Q: The target is a BrnT family toxin, with the sequence: MVKQHWIDHAIFKWDEAKAESNRRKHGVGFEQAVSAFDDPCALVRYDAAHSQEEDRFHLLGMVGTTLVLLVVFTEQDVIRIISARKATRQEVRYYERHR

The starting binder is a nanobody: EVQLVESGGGLVQAGDSLRLSCTASGRTFSPVGLAWFRQAPGKEREFVSVINTILGRTDYADSVRGRFSISADSAKNTVYLQMNSLKPEDTAVYYCAVRGTGSLSGGYRPSDYDHWGQGTQVTVSS

Backbone model:
């Protein structure tokens, strides 16, 4: 099952079974992960090692005022969320240093 | 490695339009952002326009806002700069630049960019 969301002109999609699994494993919902893309300071990098068939990216982005997420996604015609978790302490320091 | 080739520059009259193209080639690189900068003789390279390729967000220098439009065609690995209502003050060498890492809203400084094209000359006469 695929869910769609809109930020600016981007369409977000994900597999609902993966979203449920991600929530059980990491305590993070994919709707929450989409909100991290609203962070103008969100840091994105290309993951060349995992970009075989689709371009894969990592986003470090804040939700609300205190929560930093690491979101793994692909981008072709739409943004497809693969996983999302709370950033580690090291990742939060990196985010804060480059904002 | 990534190579950027600009094209579409030339000599035009004030009020004319011109479309610049920047084609990226290379192996396993997908940019997060692409931008146009320009440099007039004796001046520092200045920001013109940026597009975030993840969300499609765009921004422009105040001097070109409303006249210039940036767009991308990912199928051709090409970014465009449509320049309308050109003025003599727009005369410069135009450079495209790409970055593989960065914020969704940044990319206004030359130092934000990893790779640059060789530039294409735009000359606007009165």
């Amino acid at each position: 099952m695929v869910k769609q969301h809109w930020i600016d002109h981007a369409i977000f999609k994900w597999d609902e079974a993966k979203a449920e699994s991600n929530r059980r494993k990491h305590g993070v919902g994919f709707e929450q992960a989409v909100s991290a893309f609203d962070d103008p300071c969100a840091l994105v990098r290309y993951d060349a090692a995992h970009s075989q068939e689709e371009d894969r990216f990592h986003l470090l982005g804040m939700v609300g005022t205190t929560l930093v997420l690491l979101v793994v996604f692909t981008e072709q015609d739409v943004i497809r969320i693969i996983s999302a978790r709370k950033a580690t302490r090291q990742e939060v320091r990196y985010y804060e240093r480059h904002r | 490695e990534v190579q950027l080739v600009e094209s579409g520059g030339g000599l035009v009259q004030a009020g004319d339009s011109l479309r610049l193209s920047c084609t990226a080639s290379g192996r396993t690189f997908s940019p997060v952002g692409l931008a146009w900068f320009r440099q007039a003789p004796g001046k520092e390279r200045e920001f013109v326009s940026v597009i975030n390729t993840i969300l499609g967000r765009t921004d422009y220098a105040d001097s070109v806002r409303g006249r210039f439009s940036i767009s991308a065609d990912s199928a051709k690995n090409t970014v465009y700069l449509q320049m309308n209502s050109l003025k003599p003050e727009d005369t410069a060498v135009y450079y495209c630049a790409v970055r593989g890492t960065g914020s969704l809203s940044g990319g206004y400084r030359p130092s934000d960019y990893d790779h640059w094209g060789q530039g294409t000359q735009v000359t606007v006469s009165s």

Where do they meet?

A: The binder's CDR3 runs along the target's P40 to Y46, making backbone hydrogen bonds, with L104 against target F37, A42 and V44. CDR1 reaches target V44, Y46, D55 and F57, while CDR2 meets target D8, F57 and F73. Numbering is sequential along each chain, not an antibody scheme. All structures and binding effects here are computational predictions, not measurements.

Q: Is S103A predicted to harm or help the complex?

A: Harm it, badly. In the parent sequence, meaning the best design so far, S103 of CDR3 rests against target C41. Alanine removes only a hydroxyl, yet the mutant has no reliable pose. That contact does not explain so large a loss.

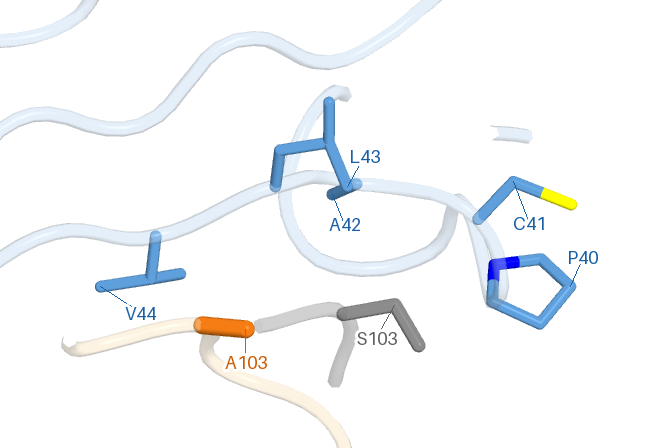
S103A laid onto the parent's pose near target C41, with the old side chain gray, the new one orange and target residues blue. In every panel, a dashed line is a polar contact in that particular model; the text goes by what most predictions agree on, which may be fewer bonds.

Q: Is T53K expected to bind more tightly than the parent sequence?

A: No, predicted binding is essentially unchanged. This CDR2 position only grazes target E75, as threonine or lysine. Opposite charges could attract, but no salt bridge appears, and the parent sequence stays.

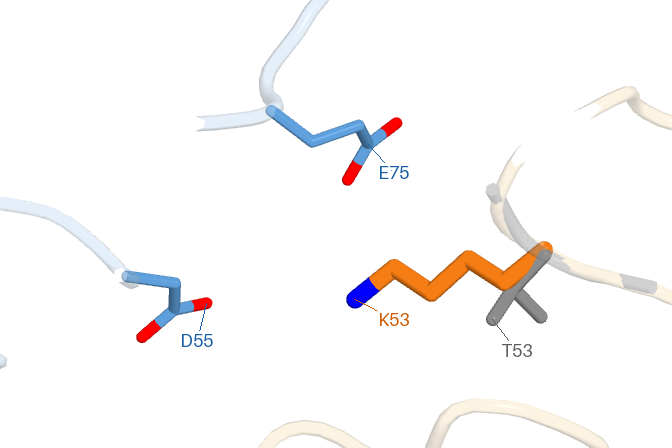
T53K with target D55 and E75.

Q: With I54Y+L55M, would the modelled binder hold on more firmly?

A: No, far less firmly. In CDR2, I54 lies against target F57 and F73, while L55 skims a mostly nonpolar patch including target A10, F12, F37 and I79. The mutant cannot be placed confidently. Tyrosine may be too bulky, but the two mutations cannot be separated.

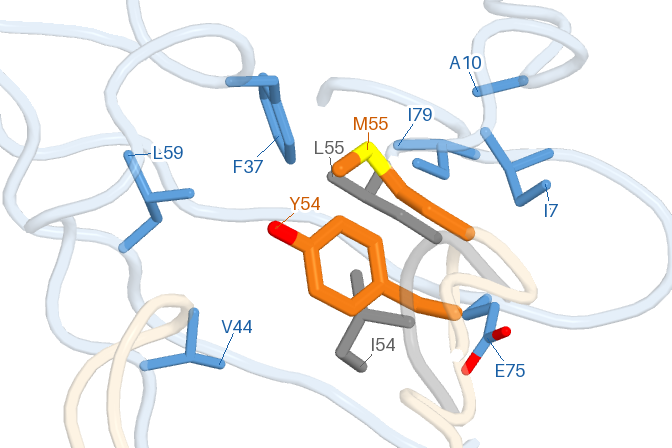
I54Y+L55M with target A10, F37, V44 and I79.

Q: How does predicted binding shift with L104W+S105V?

A: Downward, with no dependable pose. L104 sits against target F37, A42 and V44, and S105 hydrogen-bonds to the backbone of target P40. Tryptophan might crowd the leucine's site, or valine might hinder the neighbouring backbone contact.

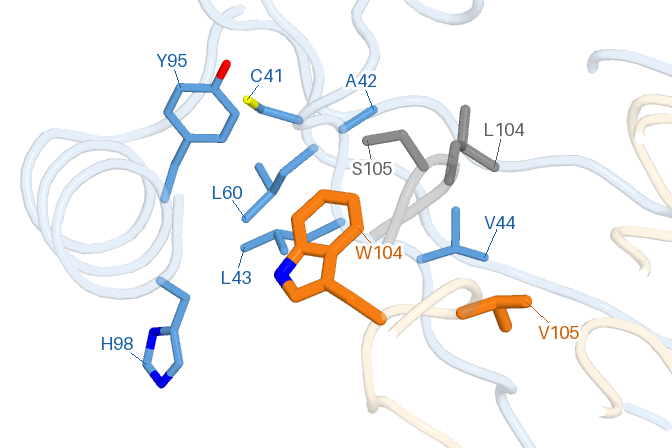
L104W+S105V laid onto the parent's pose near target C41, A42 and V44.

Q: Is I54D+S103M harmful or helpful in the prediction?

A: Very harmful, and the pose becomes uncertain. Aspartate replaces a hydrocarbon beside target F57 and F73, and burying a charge is usually costly. Methionine also lengthens the side chain beside target C41, so the blame may be shared.

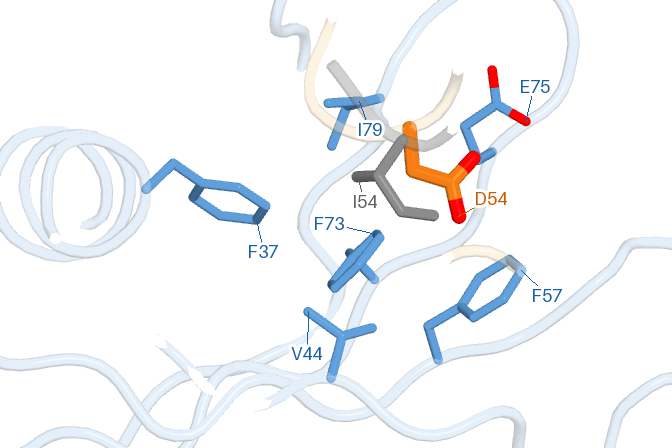
I54D laid onto the parent's pose near target F57 and F73.

Q: Does L55S+G102L bind more tightly in the model?

A: No, predicted binding is much weaker, with no trustworthy pose. Serine shortens the leucine that brushes the target's nonpolar patch. Leucine adds bulk at G102, where CDR3 pairs its backbone with target V44. Either could disturb the fit.

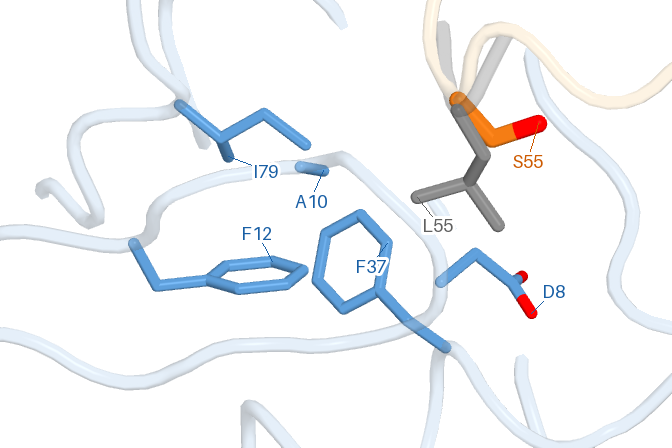
L55S laid onto the parent's pose near target A10, F12, F37 and I79.

Q: Would I54N+L55M give a firmer predicted hold?

A: No, a weaker one, without a settled pose. Asparagine is close to isoleucine in size but polar, probably a poor match for target F57 and F73. L55M is again present, so its own effect remains unknown.

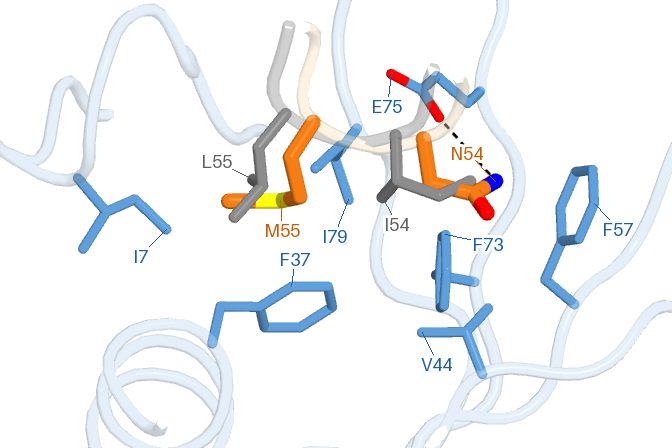
I54N+L55M with target F37, F57, F73 and I79.

Q: Which way does computed binding move with G102L alone?

A: Sharply downward. Glycine's backbone bonds to target V44, whereas the leucine mutant finds no convincing pose. This stretch probably needs glycine's small size or backbone freedom. G102L is thus enough to account for the loss with L55S+G102L.

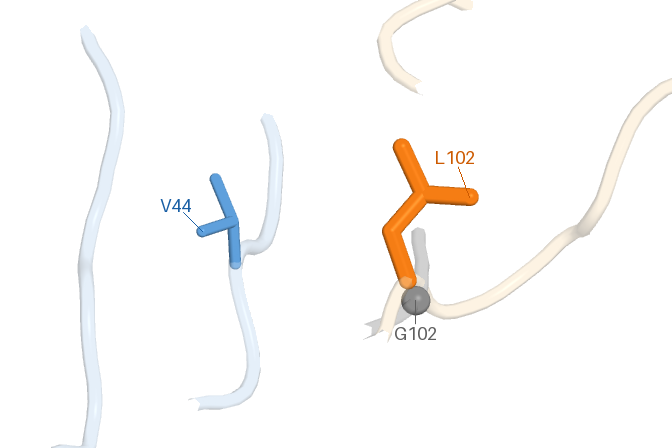
G102L with target V44.

Q: Should V32W+L55P+R57T+L104K harm or help, by prediction?

A: Harm, severely, leaving no reliable pose. V32 of CDR1, against target V44 and F57, becomes much larger. Proline constrains CDR2, threonine cannot keep R57's salt bridge to target D8, and lysine brings charge to L104's nonpolar site. No single cause can be picked out.

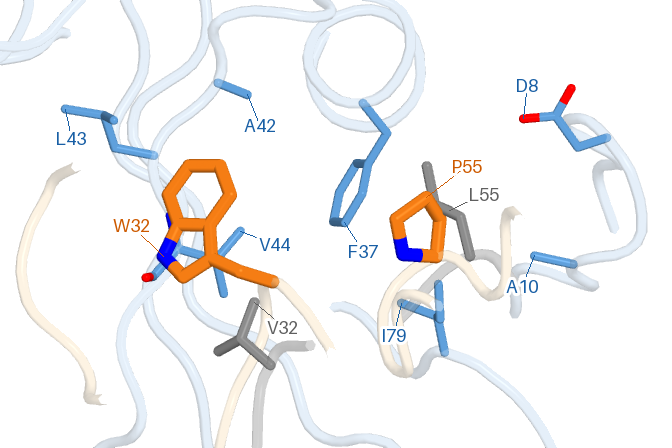
V32W+L55P laid onto the parent's pose near target A10, F37, V44 and I79.

Q: Is I54V predicted to bind more tightly?

A: No, more weakly, and its placement is doubtful. Valine keeps isoleucine's branching and nonpolar character but has one carbon fewer. That suggests the fit against target F57 and F73 depends on reach as well as hydrophobicity.

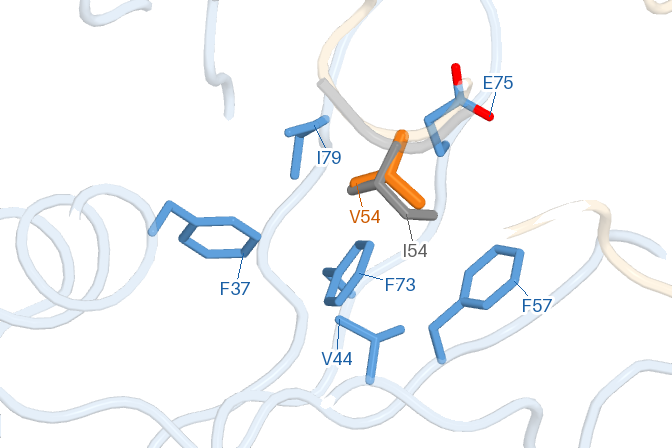
I54V with target F57 and F73.

Q: Would the binder be expected to hold more firmly with L55A?

A: No, less firmly. L55 only brushes target A10, F12, F37, I79 and their neighbours, yet trimming it leaves no dependable pose. Its light contacts may add up, or leucine may help shape CDR2.

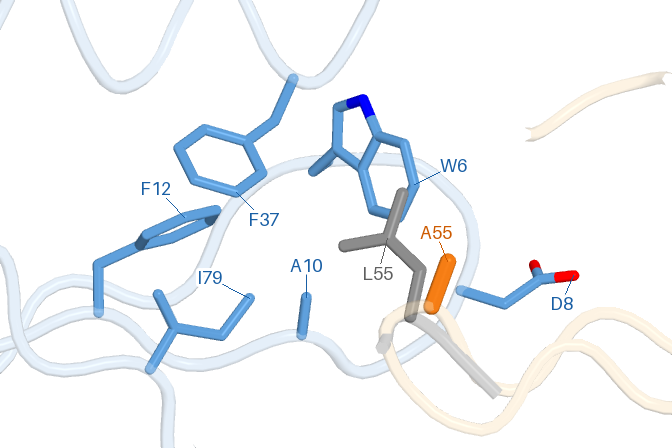
L55A with target A10, F12, F37 and I79.

Q: How does modelled binding shift with S30H+V32T+I54W+S103W?

A: Far downward, with no credible pose. Histidine replaces the CDR1 serine that hydrogen-bonds to target D55, and threonine adds polarity beside target V44. Tryptophans replace the residues against target F57, F73 and C41. Crowding is plausible, but the effects are entangled.

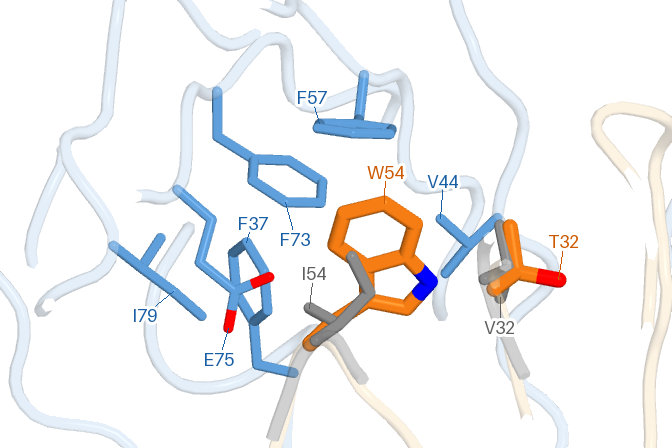
I54W+V32T with target V44, F57 and F73.

Q: Is S30A+G102N predicted to be harmful or helpful?

A: Neither; it is roughly neutral, but the pose changes. A30 gives up the serine's contacts with target Y46 and D55 and bonds through its backbone to target V44. N102 loses glycine's bond to that valine and has no steady contact. This does not show that the original pose tolerates asparagine, and the parent sequence stays.

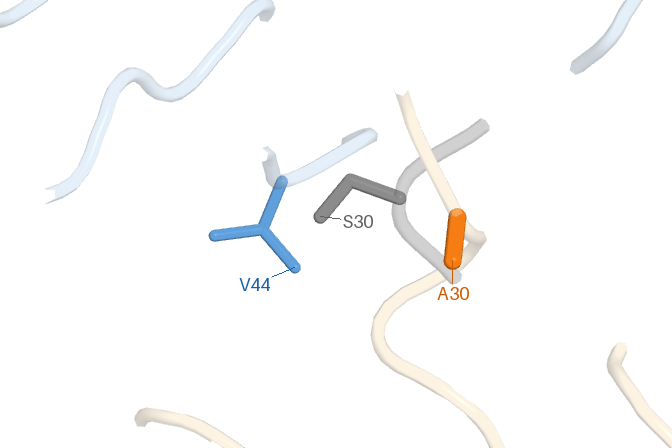
S30A with target V44, the old binder laid onto the new pose.

Q: Does G100T+S103K bind more tightly, as computed?

A: Yes, predicted binding is tighter, and this becomes the parent sequence. In CDR3, T100 keeps the backbone bond to target Y46, while K103 lies against target R99 instead of C41. Both are positive, so the contact probably uses their long hydrocarbon stems. The binder's T101 gains a hydrogen bond to the backbone of target V44, though S105 loses its bonds to target P40. Neither mutation can be credited alone.

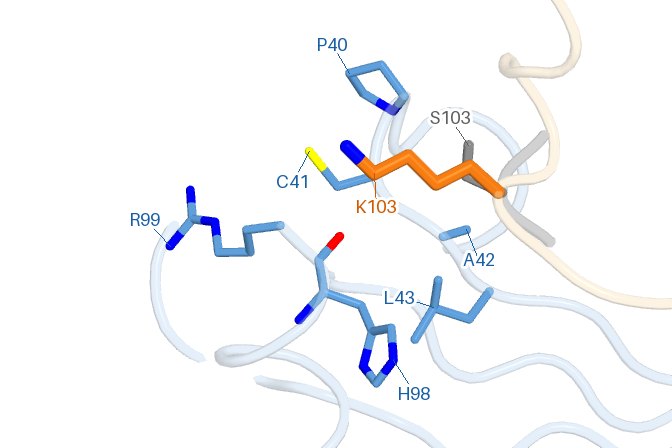
S103K with target C41, H98 and R99.

Q: Would R57L+L104Y make the predicted grip firmer?

A: No, much looser, with no secure pose. Leucine cannot replace the arginine's salt bridge to target D8, and tyrosine brings a larger, partly polar ring to the site at target F37, A42 and V44. Either could be responsible.

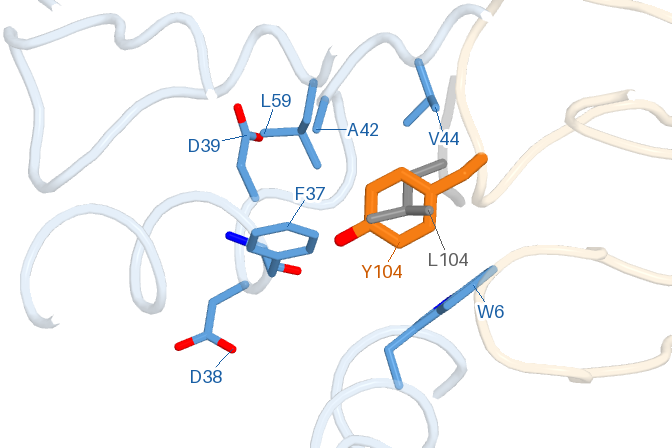
L104Y with target F37, A42, V44 and L59.

Q: How does expected binding shift with S105G?

A: Upward, and the mutation is carried forward. In the parent sequence, S105 now only grazes target P40. Glycine restores the backbone hydrogen bond there, and the binder's K103 picks up target C41. Glycine's flexibility probably lets the loop settle closer.

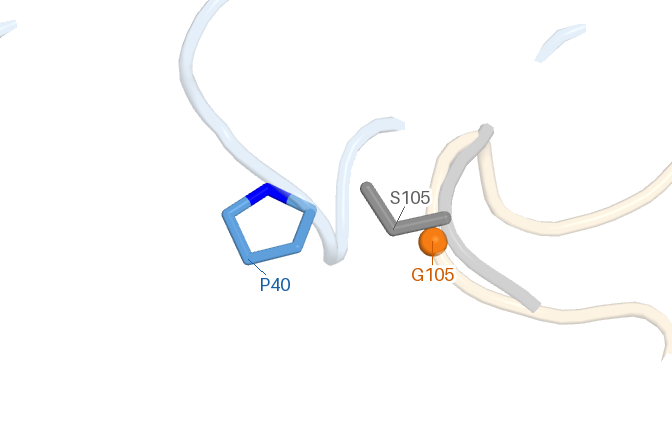
S105G with target P40.

Q: Is T28D+F29T+R99M+T101E harmful or helpful in the model?

A: Helpful, and all four mutations join the parent sequence. In CDR3, E101 stays against target R45 and trades threonine's bond to the target's V44 backbone for one to target Y94. Its negative charge may suit the arginine, though no salt bridge appears.

In CDR1, T29 sits against target Y46, which phenylalanine only brushed, and D28 remains peripheral. The binder's position 99 has no steady contact before or after. Meanwhile, T100 loses its bond to target Y46, and L55 loosens from target F37. The gain belongs to the set as a whole.

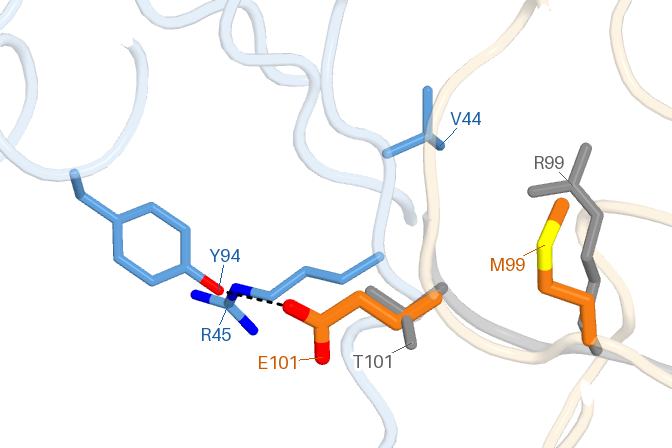
T101E+R99M with target V44, R45 and Y94.

Q: Is S30T+L55F predicted to bind more tightly?

A: No, more weakly. F55 presses against target W6, A10, F37 and I79, where leucine made only light contact, and the binder's V32 and E101 add packing with target R45 and Y94, respectively. But T30, while still against target Y46 and F57, loses the hydrogen bond to target D55. That loss may outweigh the extra packing, or phenylalanine may fit awkwardly.

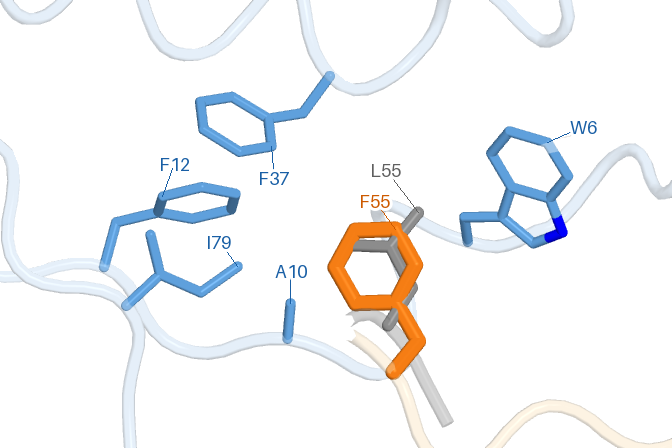
L55F with target W6, A10, F37 and I79.

Q: Which design comes out best overall?

A: The one carrying T28D+F29T+R99M+G100T+T101E+S103K+S105G, predicted to bind far better than the start, with a confidently modelled interface: EVQLVESGGGLVQAGDSLRLSCTASGRDTSPVGLAWFRQAPGKEREFVSVINTILGRTDYADSVRGRFSISADSAKNTVYLQMNSLKPEDTAVYYCAVMTEGKLGGGYRPSDYDHWGQGTQVTVSS

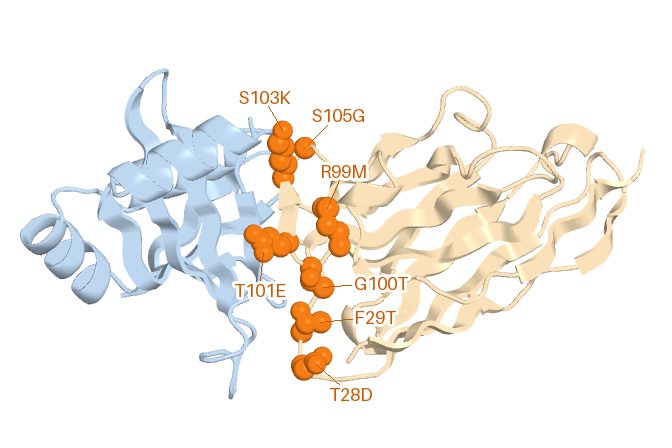
The final complex, with the target pale blue, the binder pale orange and side chains that differ from the start as orange spheres.

Q: What does this target want from a binder?

A: The predictions favor a CDR3 that follows the target's backbone, with G102, L104 and G105 bonding to target V44, A42 and P40. Glycine suits both 102 and 105, and leucine at 104 fits against target F37, A42, V44 and L59. Long polar side chains extend the interface: E101 reaches target R45 and Y94, and K103 meets target C41 and bonds to the backbone of target H98 and R99. Both arrive with other mutations, so their individual worth is uncertain.

In the other loops, the predictions favor keeping aliphatic V32, I54 and L55 over the nonpolar face around target F37, V44, F57 and F73. Beside them, T29 lies against target Y46, S30 hydrogen-bonds to target D55, and R57 forms a salt bridge with target D8.

The clearest things to avoid are leucine at 102, alanine at 103, and shortening I54 or L55. Aromatic or polar replacements at 32, 54, 55 and 104 also accompany weaker predicted binding, though only in combinations. Extra contact alone does not ensure a better prediction.